Researcher: The target is the Rap-GAP domain of DDB_G0281809 from Dictyostelium discoideum: LNMLDSVSERVQIKIPIIYVKKGDSTEDDIYNNVTSNTTQDYQDFIASLGWLVPISTHTGFLGDLDKKNLTHGQFTPYYATHSREMVFFVSTMMPNSDIANNSSQEHKKKLINKTNVSVIWFNGSIEVYEKTLLETFPHAIQIVITPLENDLFRLKTLRKATHSNRMKTGPVNDEIIISKHILANVIRLSVVNSNQSLLNLSSGDGKTQHIYTNRKKLISDI

The starting design is a 76-residue minibinder: MITLTEDERRRLGRVLLRQNRENPGAFAPAADGLETPEQLVEYVVGFFEWLLRNGEDFSPEQVRRQIDAYLRAADQ

The two are predicted to dock like this:
């Protein structure tokens, strides 16, 4: 029987996670970061994104992660629902190459820079990131997390200038301040919506709806 | 629906106003001219109600913990 031929596959999403410490100034500085030189809040965030899967044996979506030679490490976070699969490309979990002459971590760059949307954890202020680091990465959309005091985090969605007015990336269309309790949930949804928004623009129909604006209108009509 | 007491609404308004002043634009770009605590509370409550209705993995308990995190920050 061919009843399975009519079942839609889950949407498959690649989510780069990039850690930027205070003082990093180049892509090479950034991709050299590994878990041991990150903050506990960042590590808690990574743990909240999903569950670790062994790359060599995982049967679900892995994107371009190297199953055979494990050049991107042994494990990566994975998150799935009935409708979506998400694999996280966590630069700090990928081992640094110790090959002579390879100080640039090209295996990380090749994987991470292919996506359209990235999540950036920056242990500095958003203003510094925008002024000095935004052009470091090629992603059309960068969702930047900066820690504040009192266990709060500022999230800002940064867009390449040519697309900023037309892209709807809710729930974080511009900025919000939230706590770690829902940070991973908000990030997962923002990445999904950002990827959908970019897909709609490449099709040229411009049908991407500002989800947050529609909800605001509904509330005001009550 | 998110339920807040009048005391919680006042405290939430104070922390959101402080955060908006300390971090310009943190709430304003999506709703130009949010200047009062009451406007900021309405904006933030609407944001989380939208998440509960439209997100796959949001729960009322998580949103309540988020609200409590704001309220703890208000006490600083």
């Amino acid at each position: 029987l061919n009843m399975l031929d009519s079942v839609s596959e889950r949407v498959q999403i690649k989510i780069p996670i990039i850690y930027v410490k205070k003082g990093d100034s180049t892509e090479d500085d950034i991709y050299n970061n590994v878990t041991s030189n990150t903050t506990q809040d960042y590590q808690d965030f990574i743990a909240s994104l999903g569950w670790l899967v062994p790359i060599s044996t995982h049967t679900g979506f892995l994107g371009d992660l190297d199953k055979k030679n494990l050049t991107h490490g042994q494990f990566t976070p994975y998150y799935a629902t009935h409708s979506r699969e998400m694999v996280f490309f966590v630069s700090t979990m990928m081992p640094n190459s110790d090959i002579a002459n390879n100080s640039s971590q090209e295996h990380k760059k090749k994987l991470i820079n292919k996506t359209n949307v990235s999540v950036i954890w920056f242990n500095g202020s958003i203003e510094v990131y925008e002024k000095t680091l935004l052009e470091t990465f090629p992603h059309a959309i960068q969702i930047v997390i900066t820690p504040l005091e009192n266990d709060l985090f500022r999230l800002k969605t940064l867009r390449k200038a040519t697309h900023s007015n037309r892209m709807k990336t809710g729930p974080v269309n511009d900025e919000i301040i939230i706590s770690k309790h829902i940070l991973a949930n908000v990030i997962r949804l923002s990445v999904v919506n950002s990827n959908q928004s970019l897909l709609n623009l490449s099709s040229g129909d411009g049908k991407t709806q500002h989800i947050y604006t529609n909800r605001k209108k509904l509330i005001s009509d009550i | 629906m998110i339920t807040l007491t009048e005391d919680e609404r006042r405290r939430l308004g104070r922390v959101l106003l402080r955060q908006n002043r300390e971090n310009p634009g943190a709430f304003a770009p999506a709703a130009d001219g949010l200047e009062t605590p009451e406007q900021l509370v309405e904006y933030v409550v609407g944001f989380f109600e939208w998440l509960l209705r439209n997100g796959e993995d949001f729960s009322p308990e998580q949103v309540r913990r988020q609200i409590d995190a704001y309220l703890r920050a208000a006490d600083q």

Where does it sit?

Modeller: Across the target strand from Glu175 to Ser179, the helix bearing Asn185 and Arg188, and neighbouring strands and loops. Every structure and change in binding here is predicted, not measured.

Researcher: Tell me what Q62L does to affinity for the target.

Modeller: Raises it, in the prediction. Gln62, in the binder's third helix, hydrogen-bonds to target Asn185. Leucine instead rests against Asn185 and target Ile182, suggesting that nonpolar contact is worth more here than that bond. This mutant becomes the parent sequence.

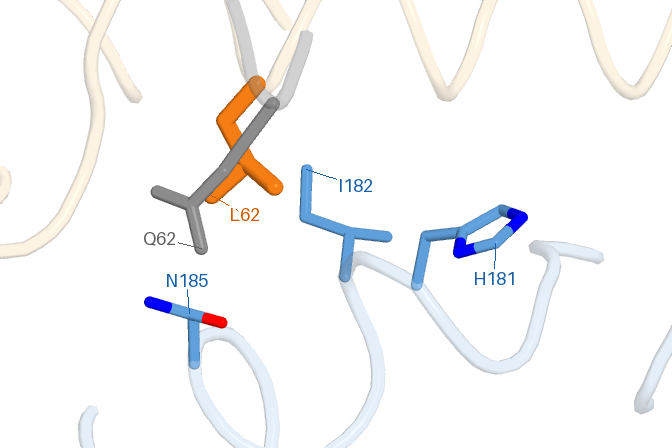
Q62L, with the old side chain gray, the new one orange, and target His181, Ile182 and Asn185 blue. The close-ups each come from a single predicted structure, whose polar contacts are dashed; only those that persist from model to model count as bonds in the text.

Researcher: True or false: N23F/Y43W/V44I would cost the binder some of its binding.

Modeller: False; it gains predicted binding. Loop residue Phe23 meets target Leu148, Arg154 and Ile177, as asparagine does. In helix 2, Trp43 lies against target Ile176, which tyrosine only grazes, and Ile44 just reaches it. Better coverage of hydrophobic surface may help, though no substitution can be credited alone. All three join the parent sequence.

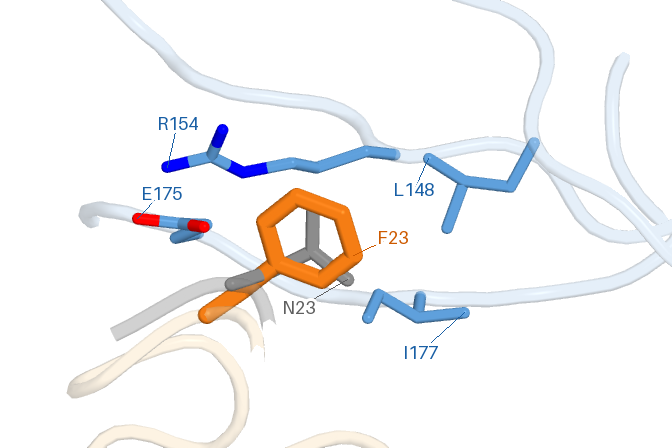
N23F beside target Leu148, Arg154, Glu175 and Ile177.

Researcher: Would L34A/Q66E be a gain or a loss?

Modeller: A large predicted loss, so neither is kept. In helix 3, Glu66 retains glutamine's hydrogen bonds to target Ser179 but loses target Ile178, while binder Asp57 loses contacts with target Asn185. Loop position 34 has no stable target contact either way, so any effect there is probably indirect.

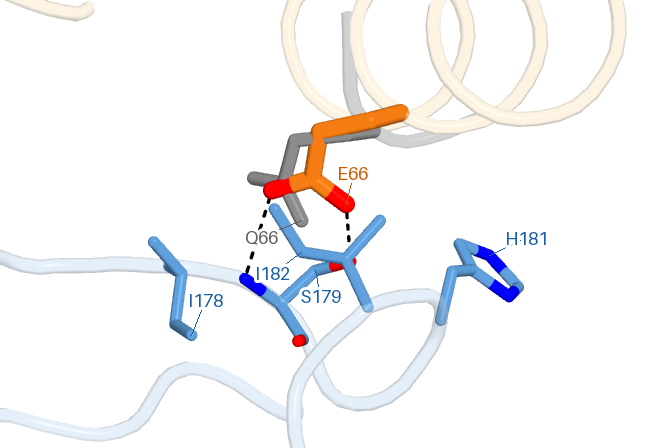
Q66E beside target Ile178, Ser179, His181 and Ile182.

Researcher: Explain how F47M/A69H changes binding.

Modeller: It sharply erodes modelled binding. In helix 2, Met47 keeps target Ile176 but loses the phenylalanine's contact with target Pro171. In helix 3, His69 reaches further than alanine and hydrogen-bonds to the backbone of target Asn150. The binder shifts, and either substitution could be responsible. The parent sequence stands.

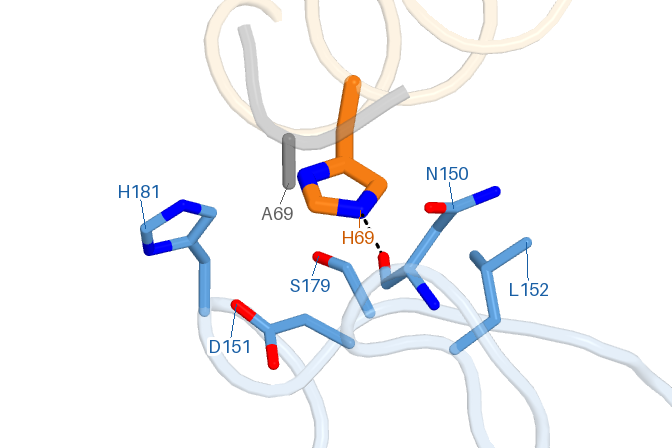
A69H beside target Asn150, Leu152, Ser179 and His181.

Researcher: I only have budget for mutants that improve binding. Does F23Y/P29G/Q66D qualify?

Modeller: It doesn't; predicted binding falls steeply. Tyr23 keeps the same partners, and Gly29 brushes target Asp174. The shorter Asp66 holds target Ser179 but loses Ile178, and binder Arg65 and Arg72 lose hydrogen bonds to target His181. Replacing proline with glycine may also loosen the binder's loop.

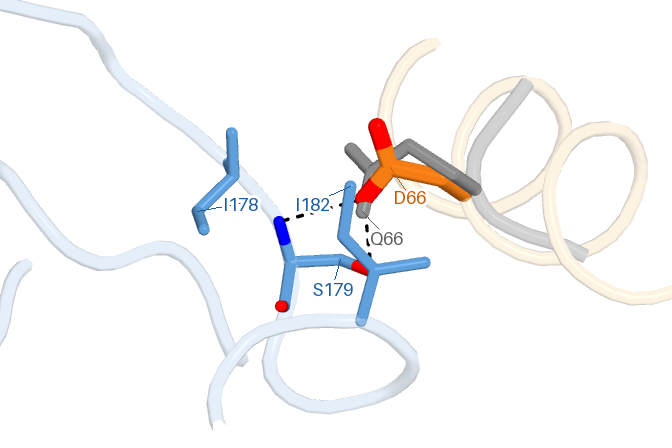
Q66D beside target Ile178, Ser179 and Ile182.

Researcher: Tell me what G25Y does to affinity.

Modeller: Lowers it, by prediction, so glycine stays. Tyrosine only skims target Asp174 and Glu175, adding little, while binder Phe27 loses target Ile176 and Ile177. The loop may need glycine's flexibility to seat Phe27.

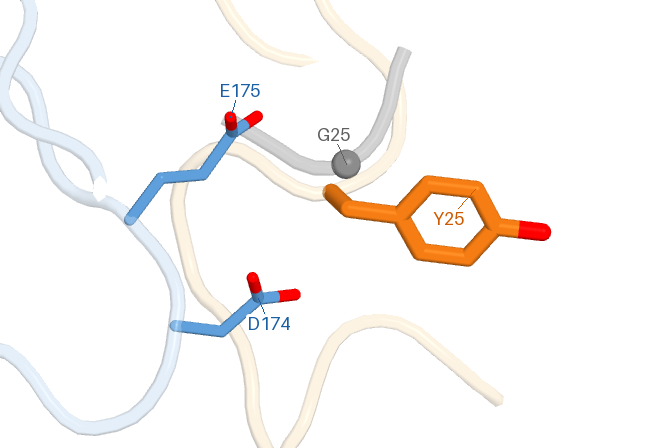
G25Y beside target Asp174 and Glu175.

Researcher: True or false: F23D/D57L/Q66T would cost some binding.

Modeller: True; much of the predicted binding is lost, and the mutant is dropped. It has no reliable placement, so its contacts are unknown. It removes the Phe23 ring, the Gln66 side chain and loop residue Asp57's salt bridge to target Arg188, any of which could matter.

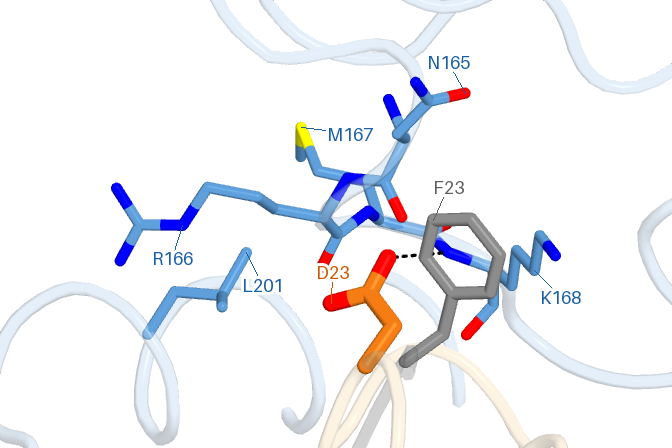
F23D, with the old binder laid onto the new pose, near target Asn165, Arg166, Met167 and Lys168.

Researcher: Would A26R/F27W/L62I be a gain or a loss?

Modeller: A large computed loss, leaving the parent sequence unchanged. Binder Ala26 rests on target Ile177; arginine instead pairs with target Glu127 and Glu130, but approaches the target's Arg154 and Lys156, which may repel it. Trp27 retains both target isoleucines, and Ile62 trades target Asn185 for His181. Their effects can't be separated.

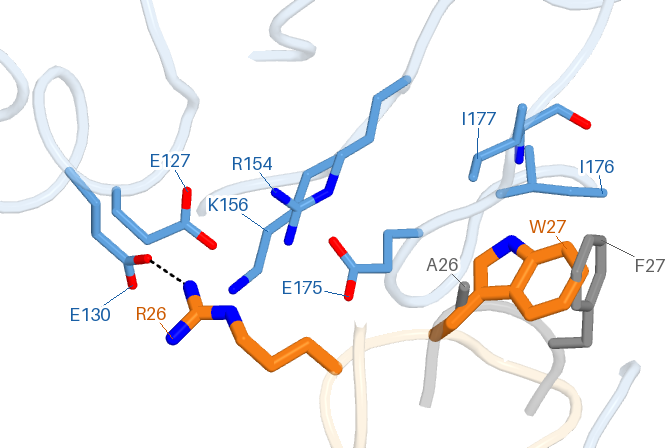
A26R/F27W, with the old binder laid onto the new pose, near target Glu127, Glu130, Arg154, Lys156 and Ile177.

Researcher: Explain briefly how D57E/L62Q changes binding.

Modeller: It weakens predicted binding and isn't kept. Glu57 reproduces aspartate's contacts with target Tyr79, Asn185 and Arg188, whereas Gln62 hardly reaches target Ile182. Losing leucine is the likelier cause, given what Q62L does alone.

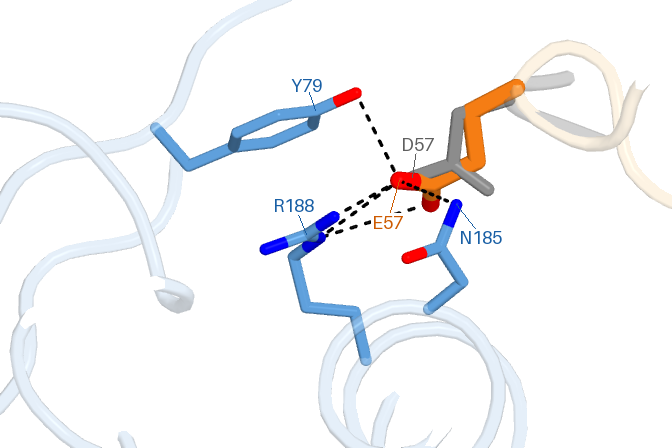
D57E beside target Tyr79, Asn185 and Arg188.

Researcher: Does F48I/D57I qualify for my budget?

Modeller: It doesn't; expected binding drops heavily, and the binder can't be placed with confidence. Phe48, in helix 2, only grazes target Ile182, though it may support the fold. Isoleucine at 57 cannot form aspartate's salt bridge or side-chain hydrogen bonds. That echoes the D57L mutant, but neither isolates this position.

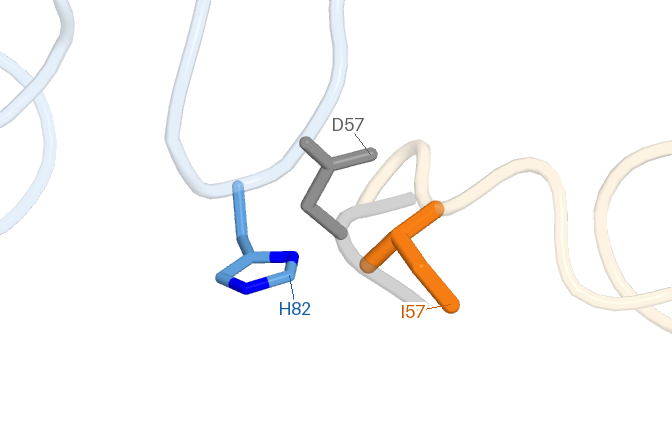
D57I, with the old binder laid onto the new pose, near target His82.

Researcher: Tell me what Q66Y does to affinity.

Modeller: Lowers it greatly, in the model, so it is set aside. Gln66 fits against target Ile178, Ser179 and Ile182. With tyrosine the binder docks differently, putting that residue against target Ala47 and Leu52. The ring is probably too bulky for the original spot.

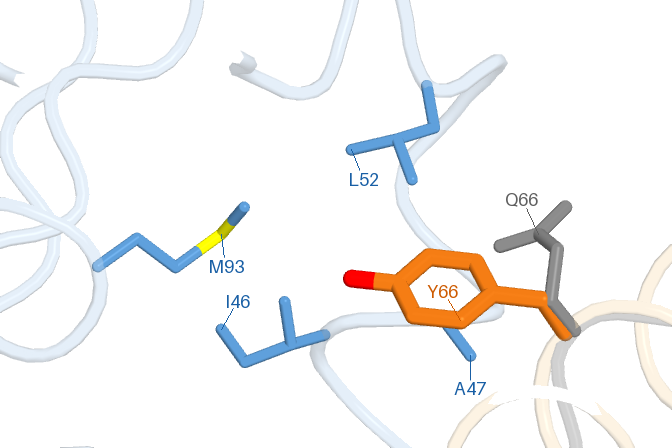
Q66Y, with the old binder laid onto the new pose, near target Ile46, Ala47, Leu52 and Met93.

Researcher: True or false: V15F/Q66E would cost some binding.

Modeller: False; predicted binding improves, and both enter the parent sequence. In helix 1, Val15 makes no lasting target contact, but phenylalanine reaches target Leu152. Glu66 again keeps the bonds to target Ser179. The added hydrophobic contact plausibly drives the gain, and since glutamate is tolerated here, L34A becomes the main suspect in L34A/Q66E.

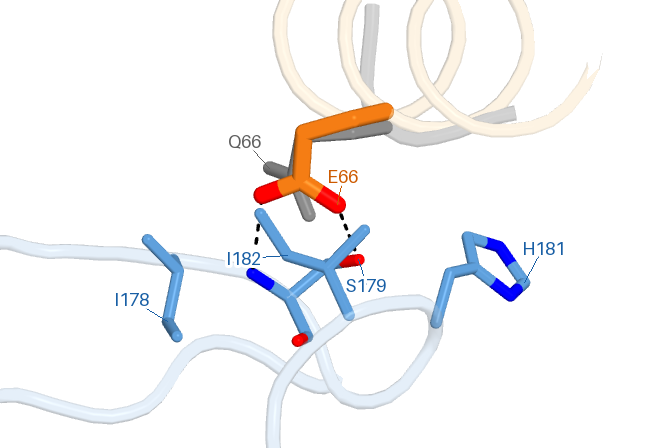
Q66E beside target Ile178, Ser179, His181 and Ile182.

Researcher: Would G55S be a gain or a loss?

Modeller: Neither; computed binding is about the same, so glycine stays. Serine in this loop sits more firmly against target Leu189, but binder Glu56 loses its bonds to target Thr81, Ser83 and Arg84. The changes may cancel.

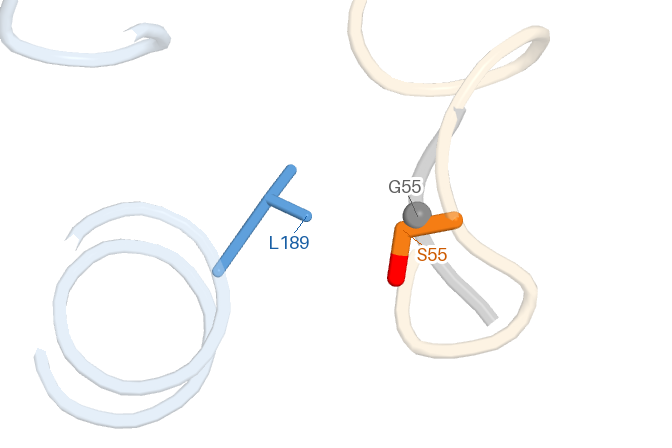
G55S beside target Leu189.

Researcher: Explain how A26V/N54Y/R65N changes binding.

Modeller: It leaves predicted binding roughly as is. Val26 spreads from target Ile177 to Glu175 and Ile176, Tyr54 in helix 2 reaches target Leu218, and Asn65 in helix 3 keeps arginine's contact with target His181. Binder Trp43, Phe47 and Trp50 lose contacts, perhaps offsetting the additions. None of the substitutions is kept.

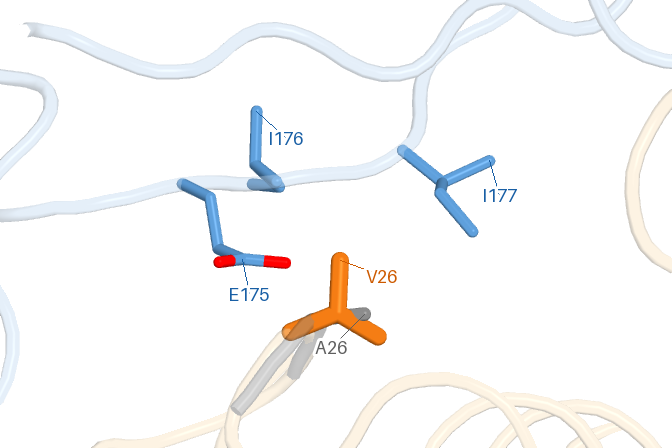
A26V beside target Glu175, Ile176 and Ile177.

Researcher: On the same budget, does F47M/W50D/R65T qualify?

Modeller: It doesn't; modelled binding goes down. Trp50, in helix 2, covers target Gly170, Pro171 and Leu189, all of which aspartate gives up. Met47 again loses Pro171, while Thr65 keeps target His181. Uncovering that nonpolar patch is a likely cause.

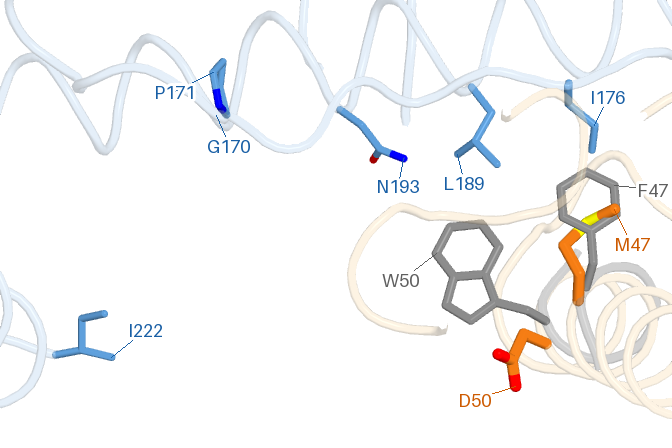
F47M/W50D beside target Gly170, Pro171, Ile176 and Leu189.

Researcher: Tell me what F15M/G25K/A69H does to affinity.

Modeller: Lowers it slightly, as predicted affinity goes, so the parent sequence stays. Met15 has only a light hold on target Leu152, and Lys25 skims target Asp174 and Glu175. His69 adds hydrogen bonds to target Asn150 and His181, which may partly compensate for losing Phe15 and Gly25.

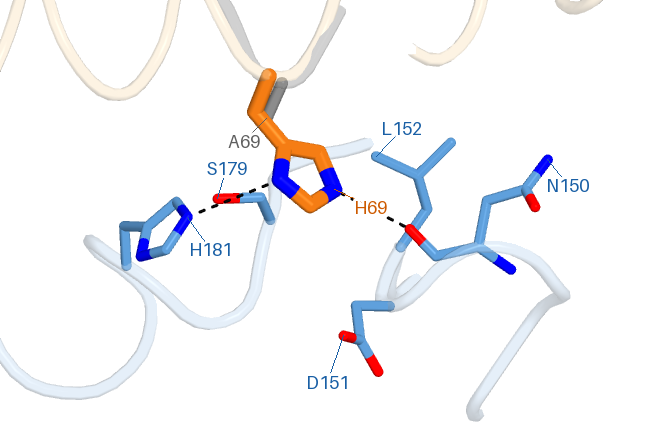
A69H beside target Asn150, Leu152, Ser179 and His181.

Researcher: Which design ranks highest overall?

Modeller: V15F/N23F/Y43W/V44I/Q62L/Q66E, predicted to bind far better than the start, with a confidently modelled interface: MITLTEDERRRLGRFLLRQNREFPGAFAPAADGLETPEQLVEWIVGFFEWLLRNGEDFSPELVRREIDAYLRAADQ

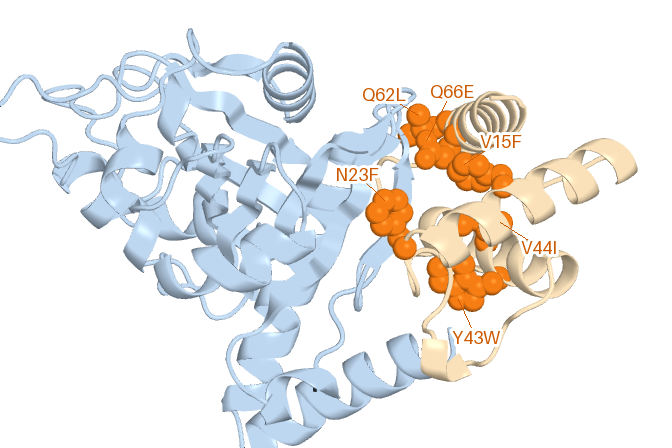
The final complex, with the target pale blue, the binder pale orange and side chains that differ from the start as orange spheres.

Researcher: What does this target want from a binder?

Modeller: The predictions favor broad hydrophobic coverage: Phe15 on target Leu152; Phe23, Phe27 and Trp43 around target Ile176 and Ile177; Phe47 and Trp50 over target Pro171; and Leu62 on target Ile182. They also favor an acidic residue at 57, facing target Tyr79 and Arg188, and glutamine or glutamate at 66, bonding to target Ser179.

They disfavor tyrosine at binder positions 25 and 66. Less certainly, because these come with other substitutions, they argue against hydrophobic residues at 57, arginine at 26, shrinking Leu34 and removing the rings at 47 and 50.